The binder covered a patch of strands and loops on a cystatin-B-like protein from Polypteridae. This surface offered several lysines and an arginine, a histidine and two isoleucines on the strands, and a glycine-rich loop carrying a phenylalanine. All structures and effects on binding described here were computed, not measured.

Target sequence: MAEVHGGWTAIKPADSNVKAICKEVRPDVEKRVGKSFEEFTPLQYTSLQKKGIDYWIKVHVGGEDSLHMKAHHSFGTFGEGTKIIIVDAKKSADELVPK

Starting minibinder, 88 residues: SRRLRLLREFLEDLRDFFEDHPEIEPEEIADDLEWGYDLAEKHARLFREEIRSFRRVIDERIREAKNVDEAIRVIERLDRRVERMLNQ

In silico complex, binder last:
Amino acid sequence: MAEVHGGWTAIKPADSNVKAICKEVRPDVEKRVGKSFEEFTPLQYTSLQKKGIDYWIKVHVGGEDSLHMKAHHSFGTFGEGTKIIIVDAKKSADELVPK
Amino acid sequence: SRRLRLLREFLEDLRDFFEDHPEIEPEEIADDLEWGYDLAEKHARLFREEIRSFRRVIDERIREAKNVDEAIRVIERLDRRVERMLNQ
């Protein structure tokens, strides 16, 4: 992937891979924030190569509200797993800035 | 055995996960350890027998871990036990 800011790629629109990641982690995100979302729509993301991949994803959750979330996707002989690391409550107008 | 060697490979990956993510909040450490442990158990069902004998101790240490360094120590303790089993 192309590097931009601190090794993170340029921000891209959500694609099929990121949509699948968000579907996988949605229950964990809802548990962490303590509420069920009626809308959970990935909008854009950036990624960072690690042992596996870190994703920084903007997810619209309704109205003017979005989440900025960090998820780690690992690859291995035991299969693949995705772990949510950070969930920040943001406004949809807030720029996605990886951390 | 092959199963135990695969478990060691996974534990190394889990250790690296914690090393690479110092931003994990203290209150999430136990859940993240639990997630990694459950992932290994789910995908390699036979590990249940190998680790059942120390399950209670592992669960206590998971609940007590409050930072990345303590998480790594839990992982390393399990790894050392697996290593001993491989050498029998």

At the start, four binder acids formed salt bridges: Asp16 with target Lys51, Glu23 with Lys70, Glu28 with Arg32, and Asp32 with Lys83. Binder Phe17 and His21 rested on target His72 and Ile85, while binder Phe10 met the loop's Phe78. Every change was made in the binder, and each mutant was compared with its parent, the best design up to that point.

## Mutant 1: Glu28

The predicted effect on affinity of leucine in place of Glu28 was strongly detrimental. This helix 2 glutamate had paired with target Arg32, and without it no reliable complex was obtained. Leucine offers neither charge nor side-chain hydrogen bonds, so the missing polar partner was the likely cause.

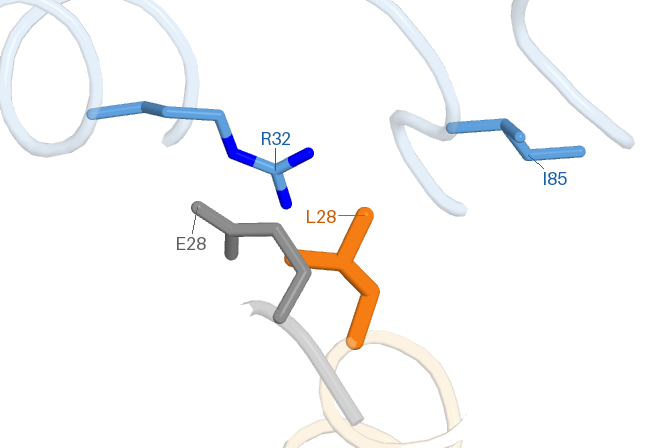
Leucine in place of Glu28 near target Arg32 and Ile85, with the old side chain gray, the new one orange and the target's residues blue. Each close-up shows one of several predicted models, with close polar atoms joined by dashes; the text follows the consensus of the predictions, so the two can differ.

## Mutant 2: Asp16

Asparagine in place of Asp16 was a large loss for predicted binding. The helix 1 aspartate had formed a salt bridge with target Lys51, whereas the mutant's placement was uncertain. Because asparagine has nearly the same shape, the result pointed to a need for the charge.

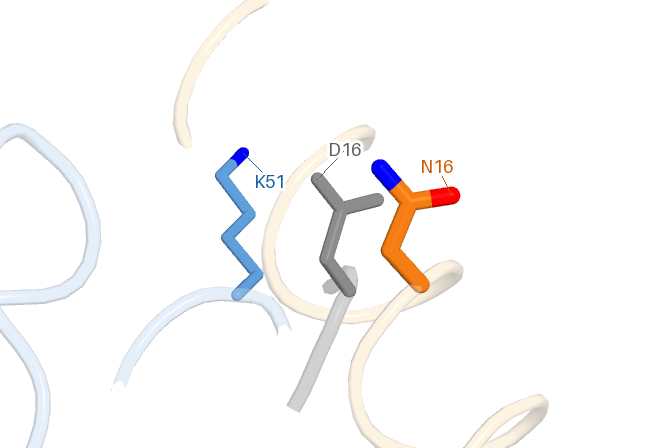
Asparagine in place of Asp16, beside target Lys51.

## Mutant 3: Asp13, Asp31 and Gly36

This mutant carried threonine in place of Asp13, serine in place of Asp31 and lysine in place of Gly36; modelled target binding was enhanced. In helix 2, Lys36 donated a hydrogen bond to target Ser74, where glycine had made no lasting contact, and Ser31 only brushed target Lys83, as the aspartate had. In helix 1, Thr13 began to graze target Phe78, and Glu9 settled against the same ring. No single change could be credited, and all three passed into the new parent.

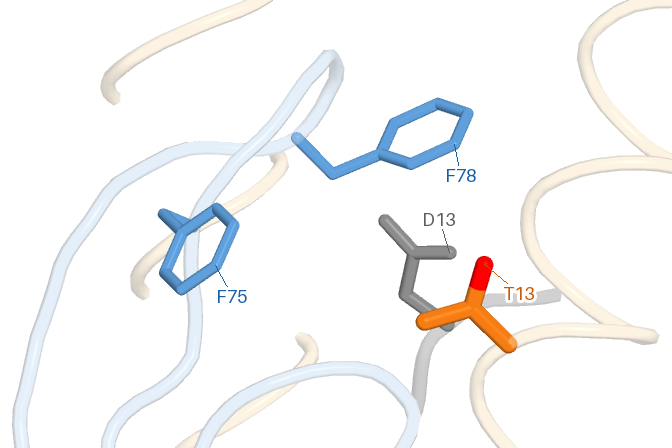
Threonine in place of Asp13, with target Phe75 and Phe78.

## Mutant 4: Asp20

The variant with asparagine in place of Asp20 was predicted to be a better binder than the parent. Both residues lay against target Lys50 from helix 1, but the aspartate had formed no salt bridge, so its charge was perhaps unnecessary. Elsewhere, binder Ile51 replaced Phe47 against target Phe78. These contacts did not clearly explain the gain. The mutant became the parent.

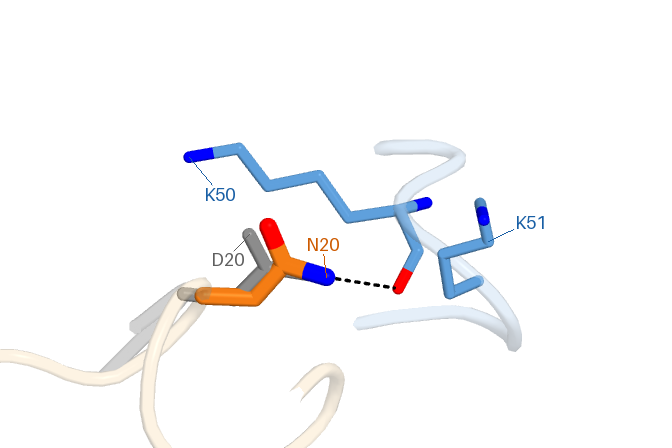
Asparagine in place of Asp20, near target Lys50 and Lys51.

## Mutant 5: Glu9, Glu28 and Leu39

With aspartate in place of Glu9, glutamine in place of Glu28 and serine in place of Leu39, the computed effect on affinity was detrimental. Asp9 still met target Phe78, and Gln28 held target Arg32 by a hydrogen bond instead of a salt bridge. Leu39, in helix 2, had covered target Gly79, Glu80 and Gly81, but the smaller serine scarcely reached the loop. Binder Trp35 and Lys36 also lost target Ser74, and Ile51 left Phe78. Weaker pairing and thinner packing may both have contributed.

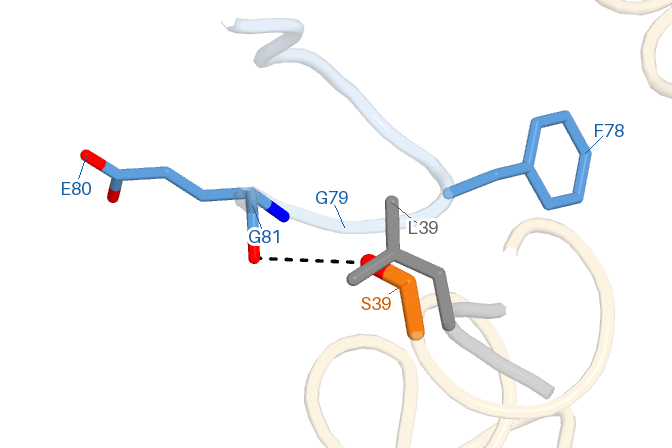
Serine in place of Leu39, with target Phe78 through Gly81.

## Mutant 6: Glu28

Alanine in place of Glu28 was a large loss for modelled binding. The salt bridge to target Arg32 was removed, and the binder found no dependable position. Alanine and leucine both had this effect, whereas the glutamine mutant stayed docked, suggesting that the arginine needed a polar partner.

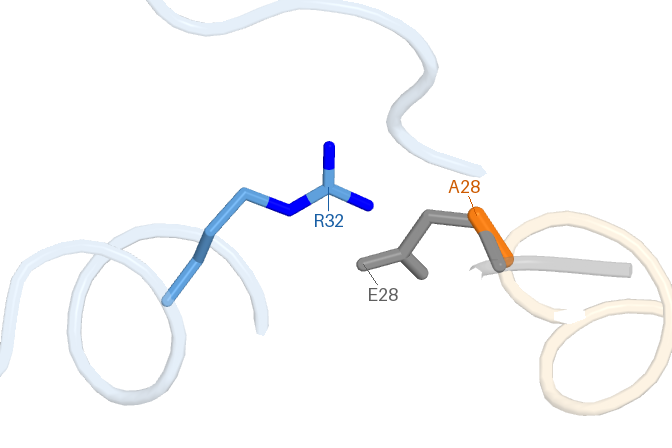
Alanine in place of Glu28, superposed on the parent's pose near target Arg32.

## Mutant 7: Leu39

This mutant had histidine in place of Leu39; predicted target binding was greatly diminished. The packing against target Gly79 through Gly81 gave way to an ill-defined complex. Glycines leave their backbone open to close approach, and a rigid, polar ring probably fitted there less well than leucine.

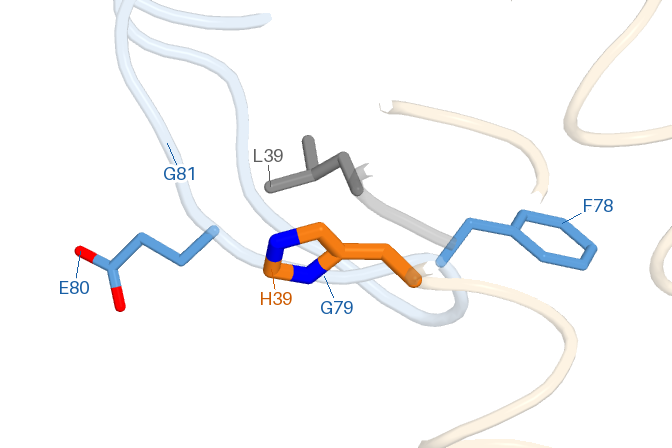
Histidine in place of Leu39, superposed on the parent's pose beside target Phe78 through Gly81.

## Mutant 8: Glu9, Asn20 and His21

The variant with aspartate in place of Glu9, glutamine in place of Asn20 and glutamate in place of His21 was expected to bind far worse than the parent. Glu9 had contacted target Phe78, and Asn20 target Lys50. His21, in the loop after helix 1, had hydrogen-bonded to target Asp54 while resting on His72 and Ile85. The mutant could not be placed reliably. Repulsion between Glu21 and target Asp54 was a plausible cause, although that change was never tested alone.

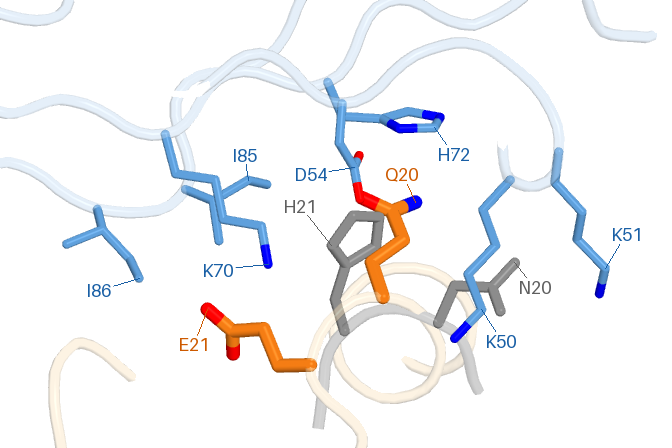
Glutamate in place of His21 and glutamine in place of Asn20, among target residues including Lys50, Asp54, His72 and Ile85.

## Mutant 9: Glu9, Asn20 and Leu39

For isoleucine in place of Glu9, aspartate in place of Asn20 and methionine in place of Leu39, the expected effect on affinity was strongly detrimental. The old residues had touched target Phe78, Lys50 and Gly79 through Gly81, respectively; the new contacts could not be assigned. Aspartate reversed an earlier gain, but its share of this loss was unknown.

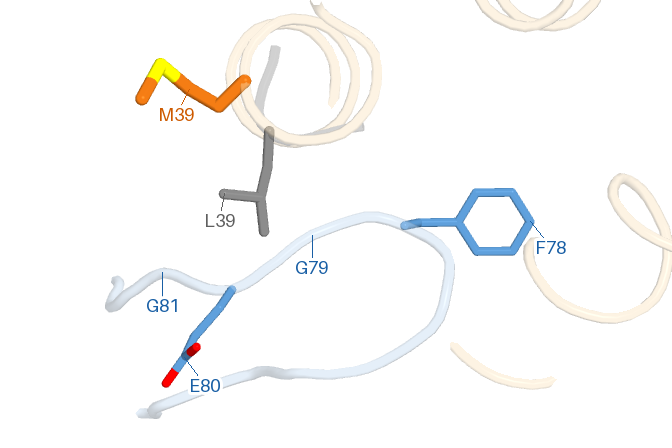
Methionine in place of Leu39, overlaid on the parent's pose with target Phe78 through Gly81.

## Mutant 10: Ile24

Valine in place of Ile24 was a large loss for computed binding. This loop residue had only grazed target Ile85, yet removing one carbon left the docking uncertain. So slight a contact did not explain the result, though the isoleucine may have braced the binder's own loop.

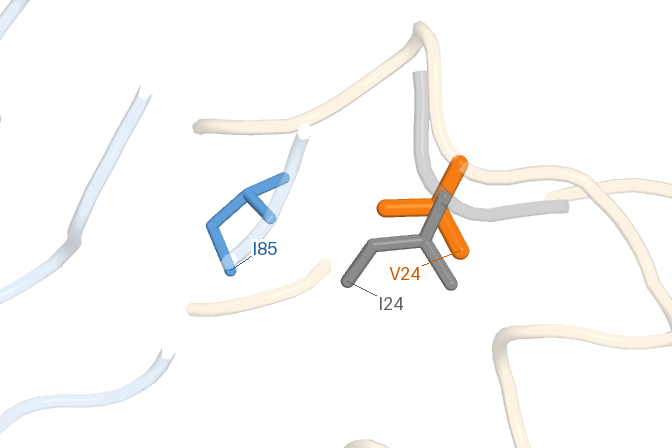
Valine in place of Ile24, near target Ile85.

## Mutant 11: Phe17, Asp32 and Leu39

This mutant combined tyrosine in place of Phe17, glutamate in place of Asp32 and tyrosine in place of Leu39; modelled target binding was greatly diminished. Phe17 had lain on target His72 and Ile85, Asp32 had paired with Lys83, and Leu39 had covered Gly79 through Gly81. No convincing complex remained. All three side chains grew, so crowding was possible at any of these sites.

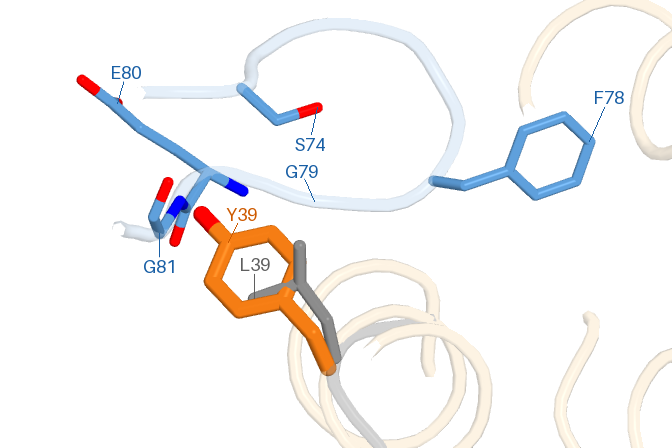
Tyrosine in place of Leu39, overlaid on the parent's pose with target Ser74 and Phe78 through Gly81.

## Mutant 12: His43

The variant with lysine in place of His43 was predicted to be a far worse binder than the parent. The helix 2 histidine had leaned on target Gly79, while the mutant had no well-defined binding mode. A long, charged chain may have suited this spot poorly, but one contact gave little basis for an explanation.

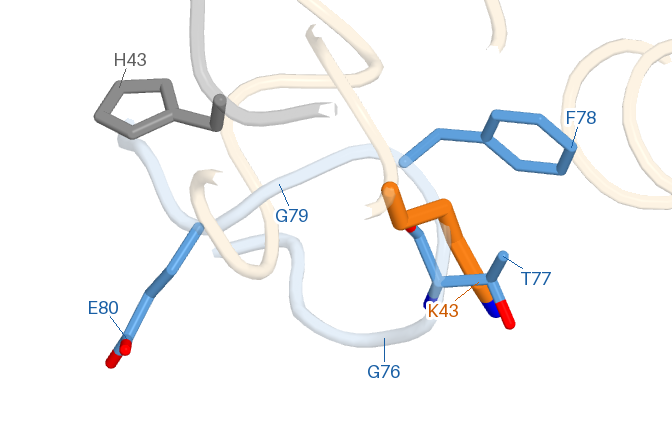
Lysine in place of His43, superposed on the parent's pose beside target Gly76 through Glu80.

## Mutant 13: Leu39

The modelled effect on affinity of lysine in place of Leu39 was strongly detrimental. Although leucine's neighbors included the acidic target Glu80, a positive charge yielded no trustworthy complex. Nonpolar packing along this stretch apparently mattered more than a possible ion pair.

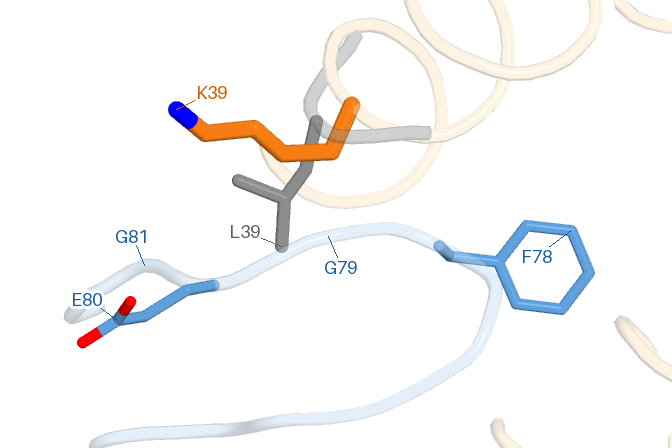
Lysine in place of Leu39, with target Phe78 through Gly81.

## Mutant 14: Phe10

Valine in place of Phe10 was a large loss for predicted binding. The helix 1 ring had pressed against target Phe78, and the binder's position became doubtful without it. Valine was probably too short to reach, and its branching near the backbone also suits helices poorly.

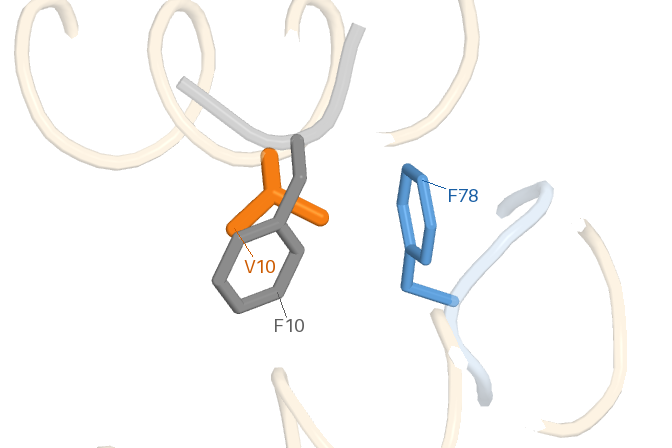
Valine in place of Phe10, overlaid on the parent's pose near target Phe78.

## Mutant 15: Arg61

This mutant carried isoleucine in place of Arg61; computed target binding was enhanced. Neither residue, in helix 3, made a persistent target contact, so the effect was presumably indirect. Binder Asn20 gained a backbone hydrogen bond to target Lys50, and binder Phe54 met target Phe78 as Thr13 and Ile51 withdrew. His43 also left target Gly79, suggesting that this contact was dispensable. The mutant became the parent.

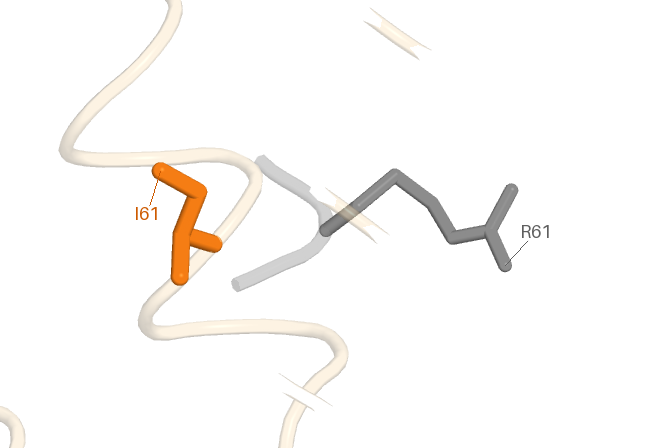
Isoleucine in place of Arg61, with the old binder laid onto the new pose and no target residue near enough to draw.

## Mutant 16: Asp32

The variant with glutamate in place of Asp32 was expected to bind far worse than the parent. The salt bridge from helix 2 to target Lys83 survived, with added packing, while binder Leu39 shifted from target Gly81 to Gly79. These small differences did not account for so large a loss. With charge conserved, side-chain length appeared to matter.

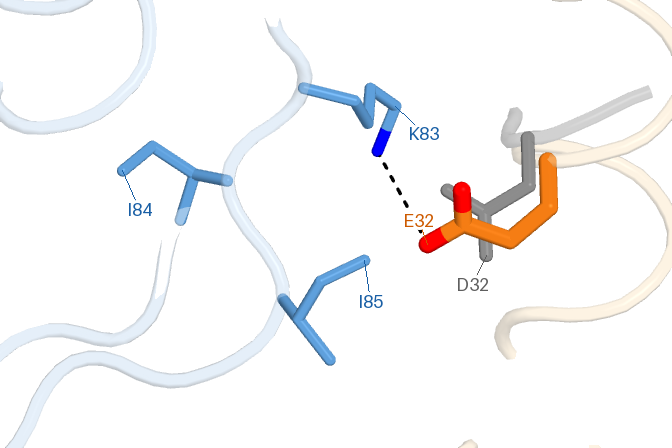
Glutamate in place of Asp32, with target Lys83, Ile84 and Ile85.

## Mutant 17: Lys36

For glutamine in place of Lys36, essentially no effect on affinity was expected. The hydrogen bond to target Ser74 disappeared, as did one between binder Ser31 and target Lys83, and Leu39 again traded target Gly81 for Gly79. Neither bond seemed essential, perhaps because water could satisfy the same groups. The parent was retained.

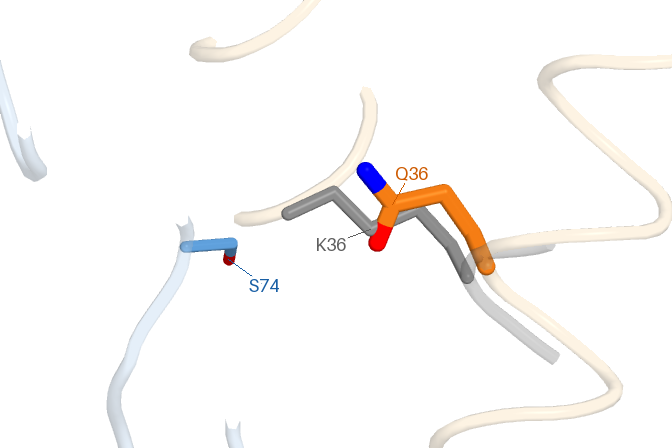
Glutamine in place of Lys36, near target Ser74.

## Mutant 18: Leu39

Tyrosine in place of Leu39 was a large loss for modelled binding. Leucine had fitted against target Glu80 and Gly81, whereas the mutant could not be docked with any certainty. Previously tried with two other changes, tyrosine was now sufficient alone, probably because its ring was too bulky.

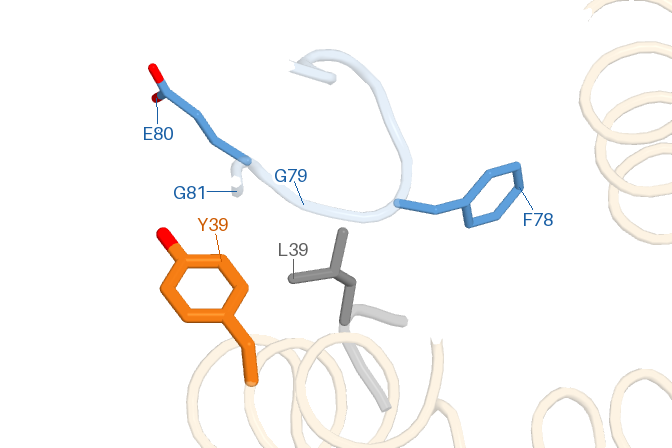
Tyrosine in place of Leu39, superposed on the parent's pose with target Phe78 through Gly81.

## Mutant 19: Ala40

This mutant had arginine in place of Ala40; predicted target binding was greatly diminished. The helix 2 alanine had nestled against target Phe78, close enough for their backbones to hydrogen-bond. Arginine gave no reliable arrangement, most likely because its size blocked that approach.

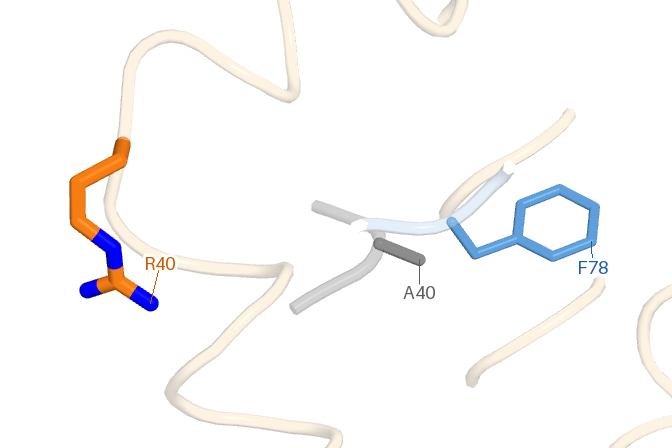
Arginine in place of Ala40, overlaid on the parent's pose beside target Phe78.

## The resulting design

Mutant 15 was the best overall and was predicted to bind far better than the starting design. It had acquired Thr13, Asn20, Ser31, Lys36 and Ile61.

Final sequence: SRRLRLLREFLETLRDFFENHPEIEPEEIASDLEWKYDLAEKHARLFREEIRSFRRVIDEIIREAKNVDEAIRVIERLDRRVERMLNQ

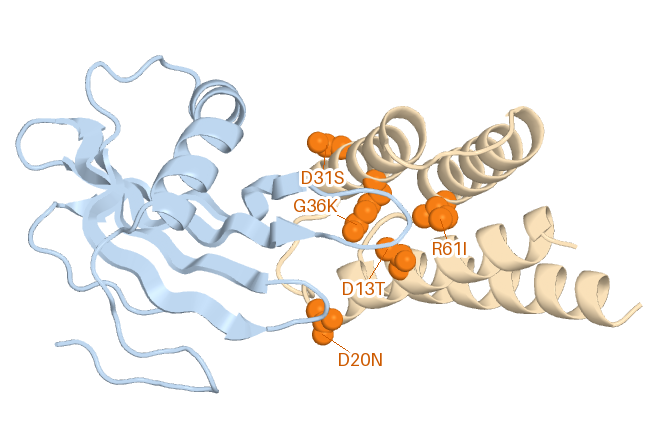
The final complex, with the target pale blue, the binder pale orange and the side chains that differ from the start as orange spheres.

## What the target asked of a binder

The predictions favored acids opposite the target's basic residues: Asp16 for Lys51, Glu28 for Arg32, and the short Asp32 for Lys83. Binder Glu23 paired with target Lys70 but was never varied. Position 20 was the exception, where neutral asparagine was preferred to aspartate beside target Lys50.

Around target Phe78 and the residues following it, the predictions favored close packing, with an aromatic ring at binder position 10, leucine at 39 and a small alanine at 40. Binder Phe17, His21 and Trp35 covered the strands, though none was tested singly. Isoleucine was preferred at 24 and 61 despite little or no target contact, while position 36 accepted lysine or glutamine.

The changes to avoid, on these predictions, were neutralizing Asp16 or Glu28, lengthening Asp32, shrinking Phe10 or Ile24, putting a ring or a positive charge at 39, and placing a long basic side chain at 40 or 43.